The target is a bacterial signal transduction histidine kinase.

Target sequence: MDTSGKLDSSASSFKILLAEDNPVNQKVAKRVLNHLGYQADIVNNGVEAIKAIANTAYDLILMDIQMPEMDGLETTKYIRKQESETQLPPIAIVAMTANATDDDQNLCRDAGMNDYISKPIQIEKLKNLLQYYESAKT

Starting binder sequence: PGEAERILERILRLLEEMGKKDKKFRVLAELLKKKREKYFIFFARLAREFRRMEKKPEEEKAEALYKRIMKAKVFRKAYEELLAAQ

Predicted starting complex, target first:
């Protein structure tokens, strides 16, 4: 109903970064996101994620925690340090994990991740998560 | 070369031009050159804000950039160090 600013493509203007090294998982996540009306930039590891963040202000990062070269926990800690030093509000970072044990959840939280979602990604869980973070952006 | 990097180059040119008559902006341009890689998240977000004010007068844009950057203590400290080196 609001046509003046909040409806101007908030789903299509919501900038998502997907950090995932497995090409099959990339395709699945991209397809689910597209079905839900979102697009994502895709990177293959934490180093690429850092470079992507340097070029685009993302609203949410879907961060696989097990990636080569620089994993998702290390990447998150690095991002949070930058934000703290420049007094920026944190980017929403959602862990993607194959295991959702209490220990894994604690590690993600301690690294500064906002939330988690288990793999394989279920469309309804991703939908609810994205709706939450998109509404919280405003 | 991404979108944020292209916009940051436009910001740098603006600050350098404004810096010809106001030392404040010359020092700010130097700060940007020295700090943009280390604090890339901040400057990516700054580039996005600048794009949204693209049509404003250049003096207004430069002043807004100054105020935005100076909100962070780390940049206030860097600015004062660069100013003292002038």
């Amino acid at each position: 109903m609001d046509t003046s600013g909040k409806l101007d493509s908030s789903a299509s203007s919501f900038k998502i970064l997907l950090a995932e090294d497995n090409p099959v998982n990339q395709k699945v996540a991209k397809r689910v996101l597209n079905h839900l009306g979102y697009q994502a930039d895709i990177v293959n590891n934490g180093v690429e994620a850092i470079k992507a963040i340097a070029n685009t202000a993302y609203d949410l990062i879907l961060m696989d925690i097990q990636m080569p070269e620089m994993d998702g926990l290390e990447t998150t800690k690095y991002i949070r340090k930058q934000e703290s030093e420049t007094q920026l509000p944190p980017i929403a970072i959602v862990a993607m994990t194959a295991n959702a044990t209490d220990d894994d959840q604690n590690l993600c939280r301690d690294a500064g991740m906002n939330d988690y979602i288990s793999k394989p990604i279920q469309i309804e869980k991703l939908k609810n998560l994205l709706q939450y973070y998109e509404s919280a952006k405003t | 070369p991404g979108e944020a990097e292209r916009i940051l180059e436009r910001i740098l040119r603006l600050l350098e031009e404004m810096g010809k008559k106001d030392k404040k902006f010359r020092v700010l341009a130097e700060l940007l050159k020295k700090k943009r890689e280390k604090y890339f998240i901040f400057f990516a977000r700054l580039a996005r804000e600048f794009r949204r004010m693209e049509k404003k007068p250049e003096e207004e844009k430069a002043e807004a950039l100054y105020k935005r950057i100076m909100k962070a203590k780390v940049f206030r400290k860097a600015y004062e160090e660069l100013l003292a080196a002038q």

All structures and binding effects described here are computed, not measured.

## Step 1: F40A and A85E

Is the variant with F40A and A85E predicted to be a stronger binder than the starting design?

Result: Yes, stronger in the prediction, and it becomes the running best. In binder helix 3, Phe40 lies against target Ile50, Ile53, Ala54, Tyr78 and Gln82, whereas alanine reaches only Ala54. Binder position 85 makes no lasting contact either way. Elsewhere, binder Arg68 gains a hydrogen bond to the target Gln87 backbone, while binder Gly2 loses one to target Asn55. Removing the ring may let the binder settle differently, but neither substitution can be credited alone.

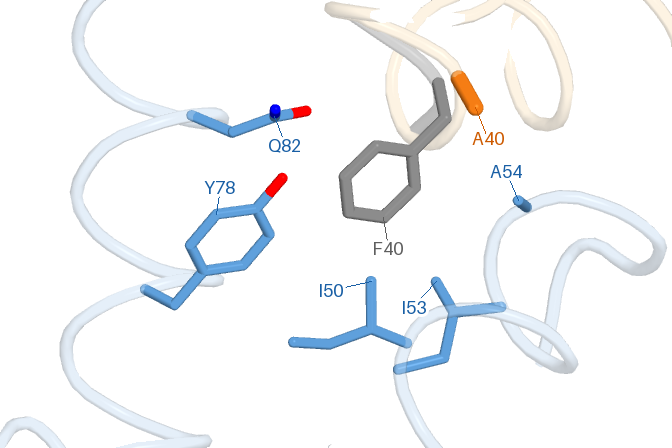
F40A beside target Ile50, Ile53, Ala54, Tyr78 and Gln82, with the old side chain gray, the new one orange and target residues blue. These views use one predicted model apiece and draw its polar contacts as dashes; the discussion ignores those that don't recur across predictions.

## Step 2: K38L and F42L

Do K38L and F42L make this a better binder?

Result: No, a much worse one is predicted. In the running best, the backbone of binder Lys38, in helix 2, hydrogen-bonds to target Gln82, and binder Phe42, in helix 3, rests on target Thr86 and Leu88. The variant cannot be placed reliably on the target. Leucine may cover that patch less well than a ring, though K38L could also be responsible.

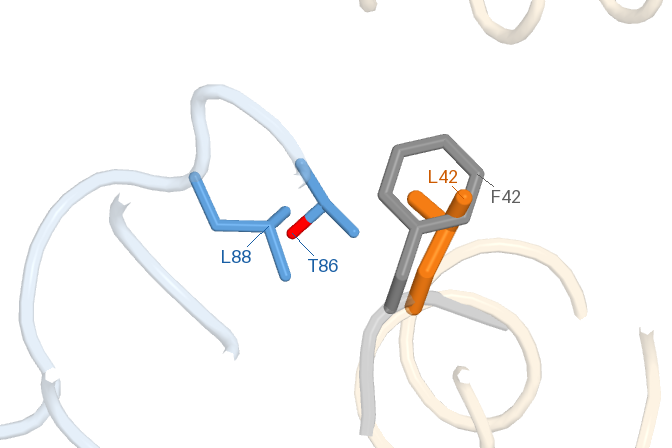
F42L with target Thr86 and Leu88.

## Step 3: I41V and F75H

Would the variant with I41V and F75H bind less well than the running best?

Result: Yes, it is expected to bind far less well. Binder Ile41, in helix 3, meets target Ile53 and Gln82, and binder Phe75, in helix 5, meets target Thr86. No dependable bound arrangement emerges for the variant. Both substitutions reduce hydrophobic surface, which may weaken this packing.

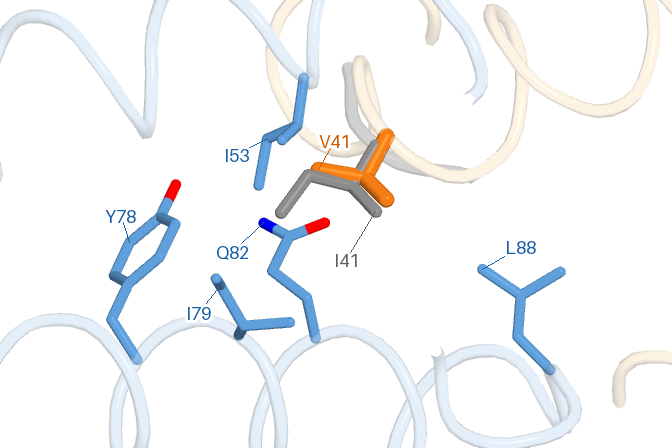
I41V among target Ile53, Tyr78, Ile79, Gln82 and Leu88.

## Step 4: A72H

Assume A72H is introduced. Is binding predicted to drop?

Result: Yes, it is predicted to drop sharply. Ala72, in a binder loop, nestles against target Thr86 and Gln87. With histidine there, the binder's placement becomes uncertain, suggesting that a space suited to a methyl group cannot take a polar ring.

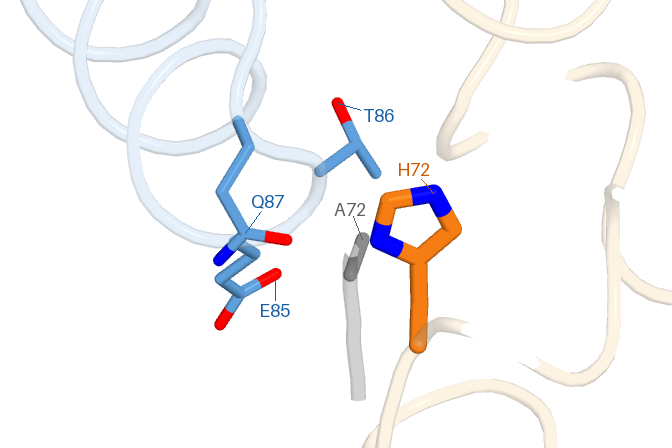
A72H near target Glu85, Thr86 and Gln87.

## Step 5: A72L and F75W

Is the variant with A72L and F75W a stronger binder?

Result: No, it is modelled as far weaker. Binder Ala72 and Phe75 both lean on target Thr86, and enlarging them together leaves no convincing complex. Crowding would explain both this result and that of A72H, although leucine's effect cannot be separated from tryptophan's.

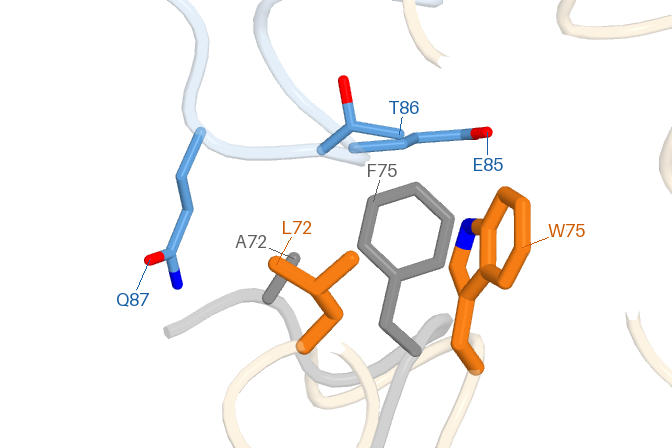
A72L and F75W beside target Glu85, Thr86 and Gln87.

## Step 6: V74T

Does V74T make this a better binder?

Result: No, it is computed to be much worse. Val74, in binder helix 5, only grazes target Glu85 and Thr86. Threonine adds a hydrogen bond to the Glu85 backbone, but the bond from binder Arg68 to target Gln87 disappears. The new bond may not repay that loss and the cost of stripping water from a hydroxyl group.

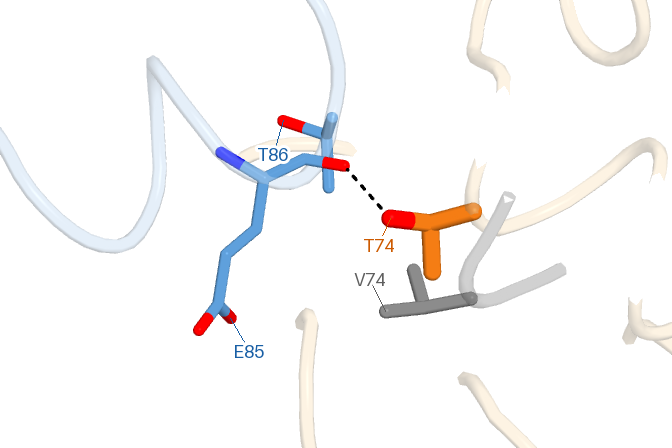
V74T with target Glu85 and Thr86.

## Step 7: R48H and K71W

Would the variant with R48H and K71W bind less well than the running best?

Result: Yes, far less well in the prediction. Arg48, in binder helix 3, lies on target Ala57 and forms a salt bridge with target Asp59. Histidine, shorter and mostly neutral, keeps only the Ala57 contact. Position 71, in binder helix 4, brushes target Gln87 as either residue. New backbone hydrogen bonds appear elsewhere, while binder Arg68 loses its bond to Gln87. The missing salt bridge is a plausible cause, though it is not isolated.

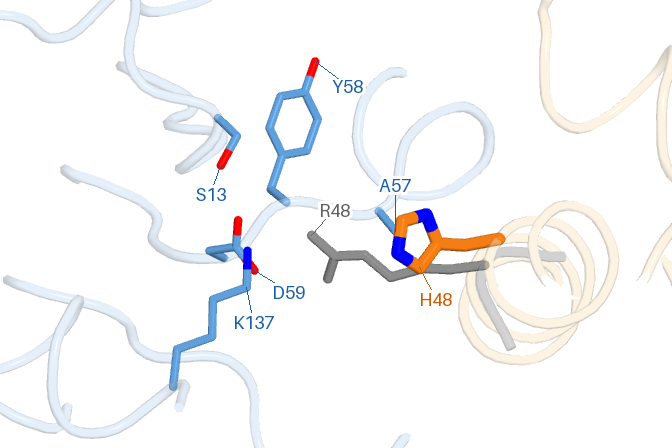
R48H among target Ser13, Ala57, Tyr58, Asp59 and Lys137.

## Step 8: F42W and R48M

Assume F42W and R48M are introduced. Is binding predicted to drop?

Result: Yes, a steep drop is predicted. The variant has no trustworthy bound position, so only the old contacts offer clues. Tryptophan may be too bulky where binder Phe42 meets target Thr86 and Leu88, and uncharged methionine cannot replace the salt bridge from binder Arg48 to target Asp59.

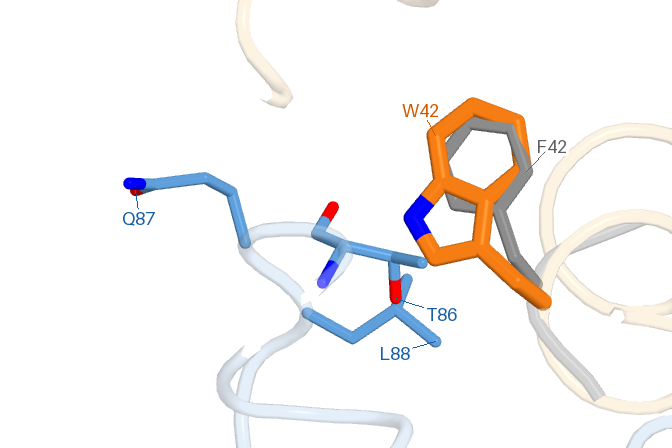
F42W, with the variant laid onto the earlier design's pose, near target Thr86, Gln87 and Leu88.

## Step 9: F42Y and R45M

Is the variant with F42Y and R45M a stronger binder?

Result: No, it is expected to be much weaker. Arg45, in binder helix 3, pairs its charge with target Glu83, rests on target Leu88 and hydrogen-bonds to the target Pro89 backbone. Methionine can supply neither polar interaction, and tyrosine adds a hydroxyl to a ring used for packing. Either could matter, and how the variant would sit remains unresolved.

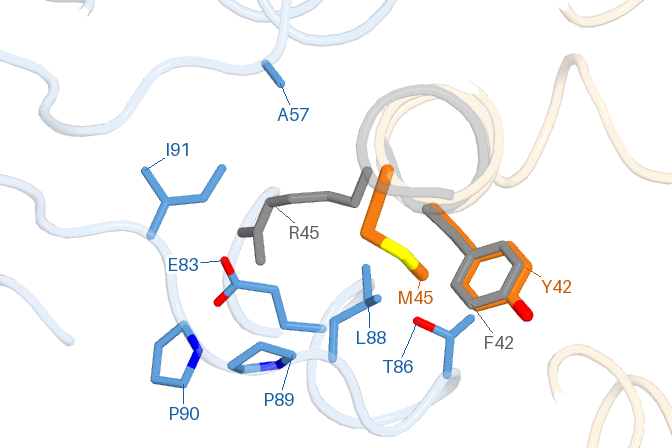
R45M and F42Y with target residues including Glu83, Thr86, Leu88 and Pro89.

## Step 10: I7V and R51E

Do I7V and R51E make this a better binder?

Result: Yes, they are predicted to, and both join the running best. Neither binder position 7, in helix 1, nor position 51, in helix 3, touches the target consistently before or after. One substitution trims a hydrophobic side chain and the other reverses a charge, but the contacts do not explain the gain.

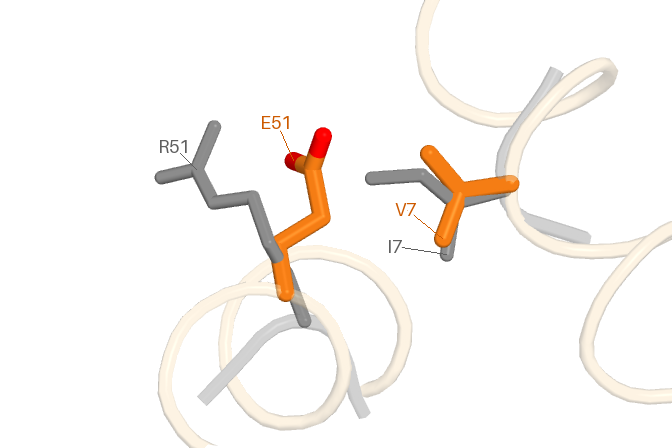
I7V and R51E, with no target residue close enough to be drawn.

## Step 11: I41Y

Would the I41Y variant bind less well than the running best?

Result: No, it is predicted to bind better, and it is carried forward. Binder Ile41 touches target Ile53 and Gln82. Tyrosine keeps Ile53, gives up Gln82 and extends to target Ile79, Glu83 and Leu88, hydrogen-bonding to Glu83. It appears to suit this mixed site by offering a ring to the hydrophobic residues and a hydroxyl to the acid.

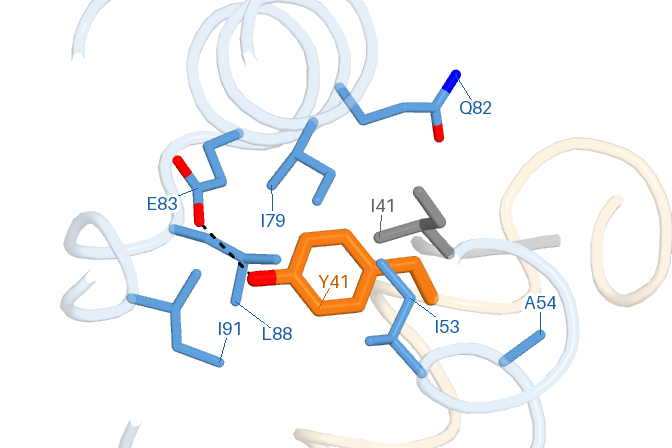
I41Y among target residues including Ile53, Ile79, Gln82, Glu83 and Leu88.

## Step 12: A44L

Assume A44L is introduced. Is binding predicted to drop?

Result: Yes, it is predicted to fall a long way. Position 44, in binder helix 3, touches target Ala54 as either residue. However, binder Ala4 loses its backbone hydrogen bond and packing with target Asn55, and binder Tyr41 loses target Ile79. The larger side chain probably wedges the surfaces apart.

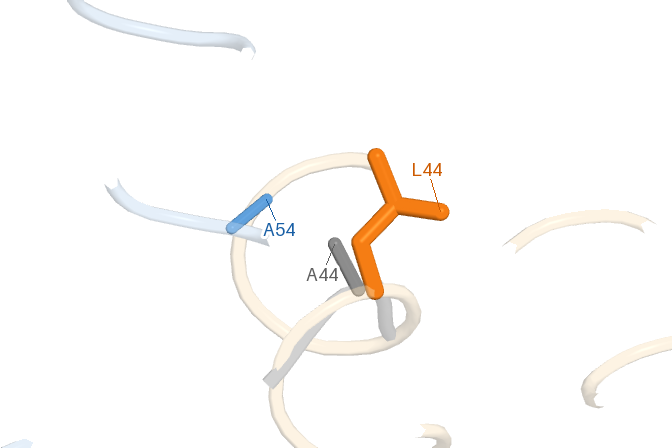
A44L beside target Ala54, with the old binder laid onto the new pose.

## Step 13: Y41V

Is the Y41V variant a stronger binder?

Result: No, its computed binding is far weaker. Binder Val41 touches target Ile53 and Gln82, with a backbone hydrogen bond to the latter, but lacks tyrosine's contacts with target Ile79, Glu83 and Leu88. Valine seems too short to fill the site, and it has no hydroxyl for Glu83.

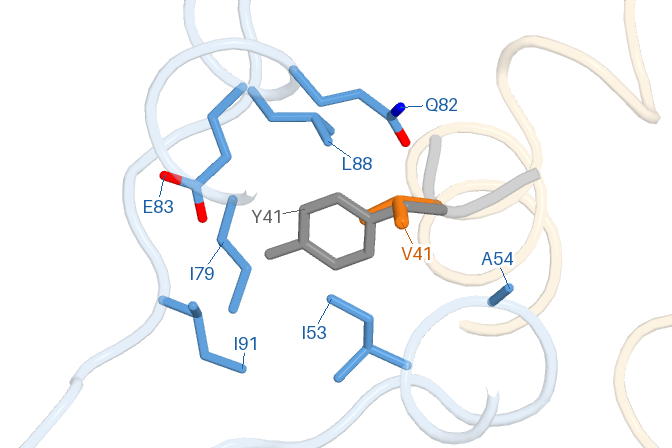
Y41V among target residues including Ile53, Ile79, Gln82, Glu83 and Leu88.

## Step 14: E3R and A40P

Do E3R and A40P make this a better binder?

Result: No, the prediction is a much worse one. Glu3, in binder helix 1, skims target Asn55, whereas arginine brings a positive charge near target Lys15. Binder Pro40 still meets target Ala54. Binder Arg48 also approaches Lys15 and loses its hydrogen bond to the target Ala57 backbone. Charge repulsion, proline's constraint on helix 3, or both may be responsible.

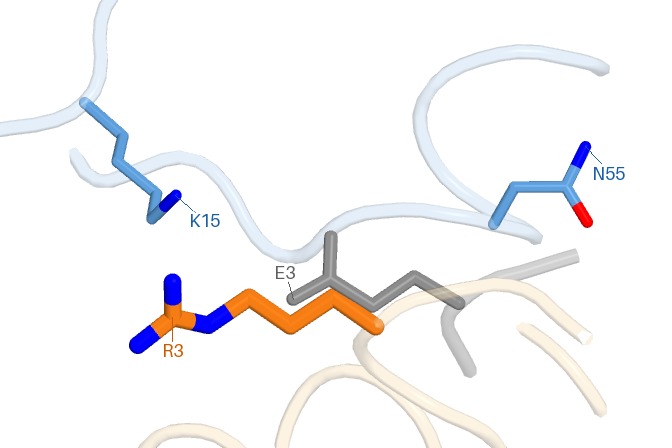
E3R with target Lys15 and Asn55.

## Step 15: A44I and R48F

Would the variant with A44I and R48F bind less well than the running best?

Result: Yes, it is modelled to bind far less well. Binder Ile44 spreads beyond target Ala54 to Asn55, Thr56 and Ala57, yet binder Ala4 loses its backbone bond to Asn55. Binder Phe48 stays on Ala57 but lacks arginine's hydrogen bond there and its salt bridge to target Asp59. Extra packing apparently does not make up for these polar links.

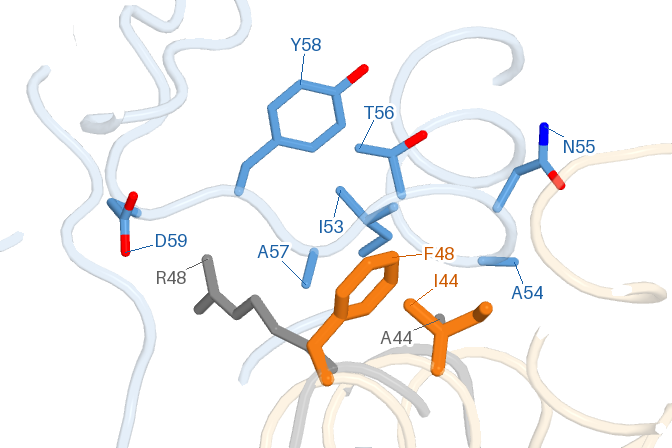
A44I and R48F along target Ile53 through Asp59.

## Step 16: E3Q

Assume E3Q is introduced. Is binding predicted to drop?

Result: Yes, it is predicted to drop. Binder Glu3 makes only glancing contact with target Asn55, and glutamine has no steady partner. Binder Arg48 gains a hydrogen bond to the target Ser13 backbone. These contacts explain little, but the negative charge may help at a distance, perhaps through target Lys15.

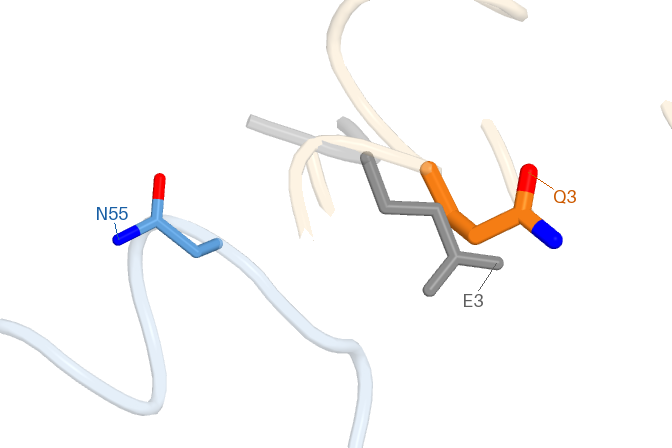
E3Q near target Asn55.

## Step 17: E3F and Y41R

Is the variant with E3F and Y41R a stronger binder?

Result: No, it is predicted to be much weaker. Binder Phe3 makes no lasting contact. Binder Arg41 forms a salt bridge with target Glu83 and a hydrogen bond to the target Pro89 backbone, but misses target Ile79. Binder Ala4 and Ala40 also come away from target Asn55 and Ala54, respectively. Burying arginine may be costly, and losing the charge at binder position 3 may contribute.

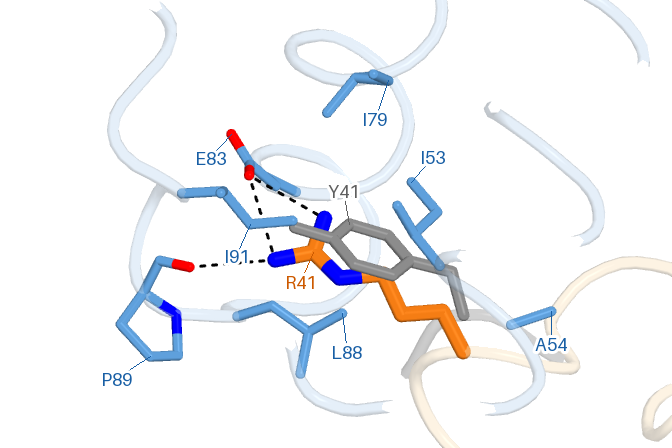
Y41R among target residues including Ile53, Ile79, Glu83, Leu88 and Pro89.

## What this target wants from a binder

The best design overall comes from step 11 and carries I7V, F40A, I41Y, R51E and A85E. It is predicted to bind far better than the starting design, and its interface is modelled with confidence.

Final binder sequence: PGEAERVLERILRLLEEMGKKDKKFRVLAELLKKKREKYAYFFARLAREFERMEKKPEEEKAEALYKRIMKAKVFRKAYEELLAEQ

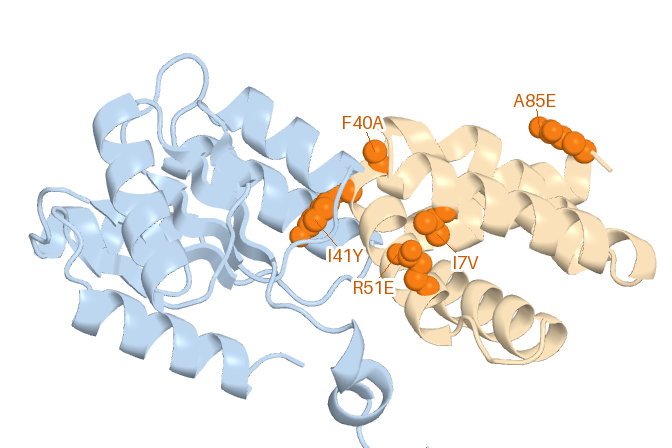
The whole final complex, with the target pale blue, the binder pale orange and the side chains that differ from the start as orange spheres.

The predictions favor an interface built on binder helix 3. The clearest evidence is for tyrosine at position 41, which reaches target Ile53, Ile79 and Leu88 while hydrogen-bonding to target Glu83. They also favor keeping binder Phe42 against target Thr86 and Leu88, and binder Arg45 and Arg48 paired with target Glu83 and Asp59, although these three positions change only alongside others.

Small side chains are favored where the surfaces come close: binder Ala44, and probably Ala40, against target Ala54, and binder Ala72 against target Thr86 and Gln87. Around the edges, the best design keeps binder Ala4 bonded to the target Asn55 backbone, binder Arg68 bonded to the target Gln87 backbone and binder Phe75 on target Thr86, along with binder Glu3 and Val74.

The predictions argue against adding bulk at binder positions 44 and 72, shortening Tyr41, making position 74 polar, or removing the charges at positions 3, 45 and 48. They also caution against trading existing backbone hydrogen bonds for extra contacts.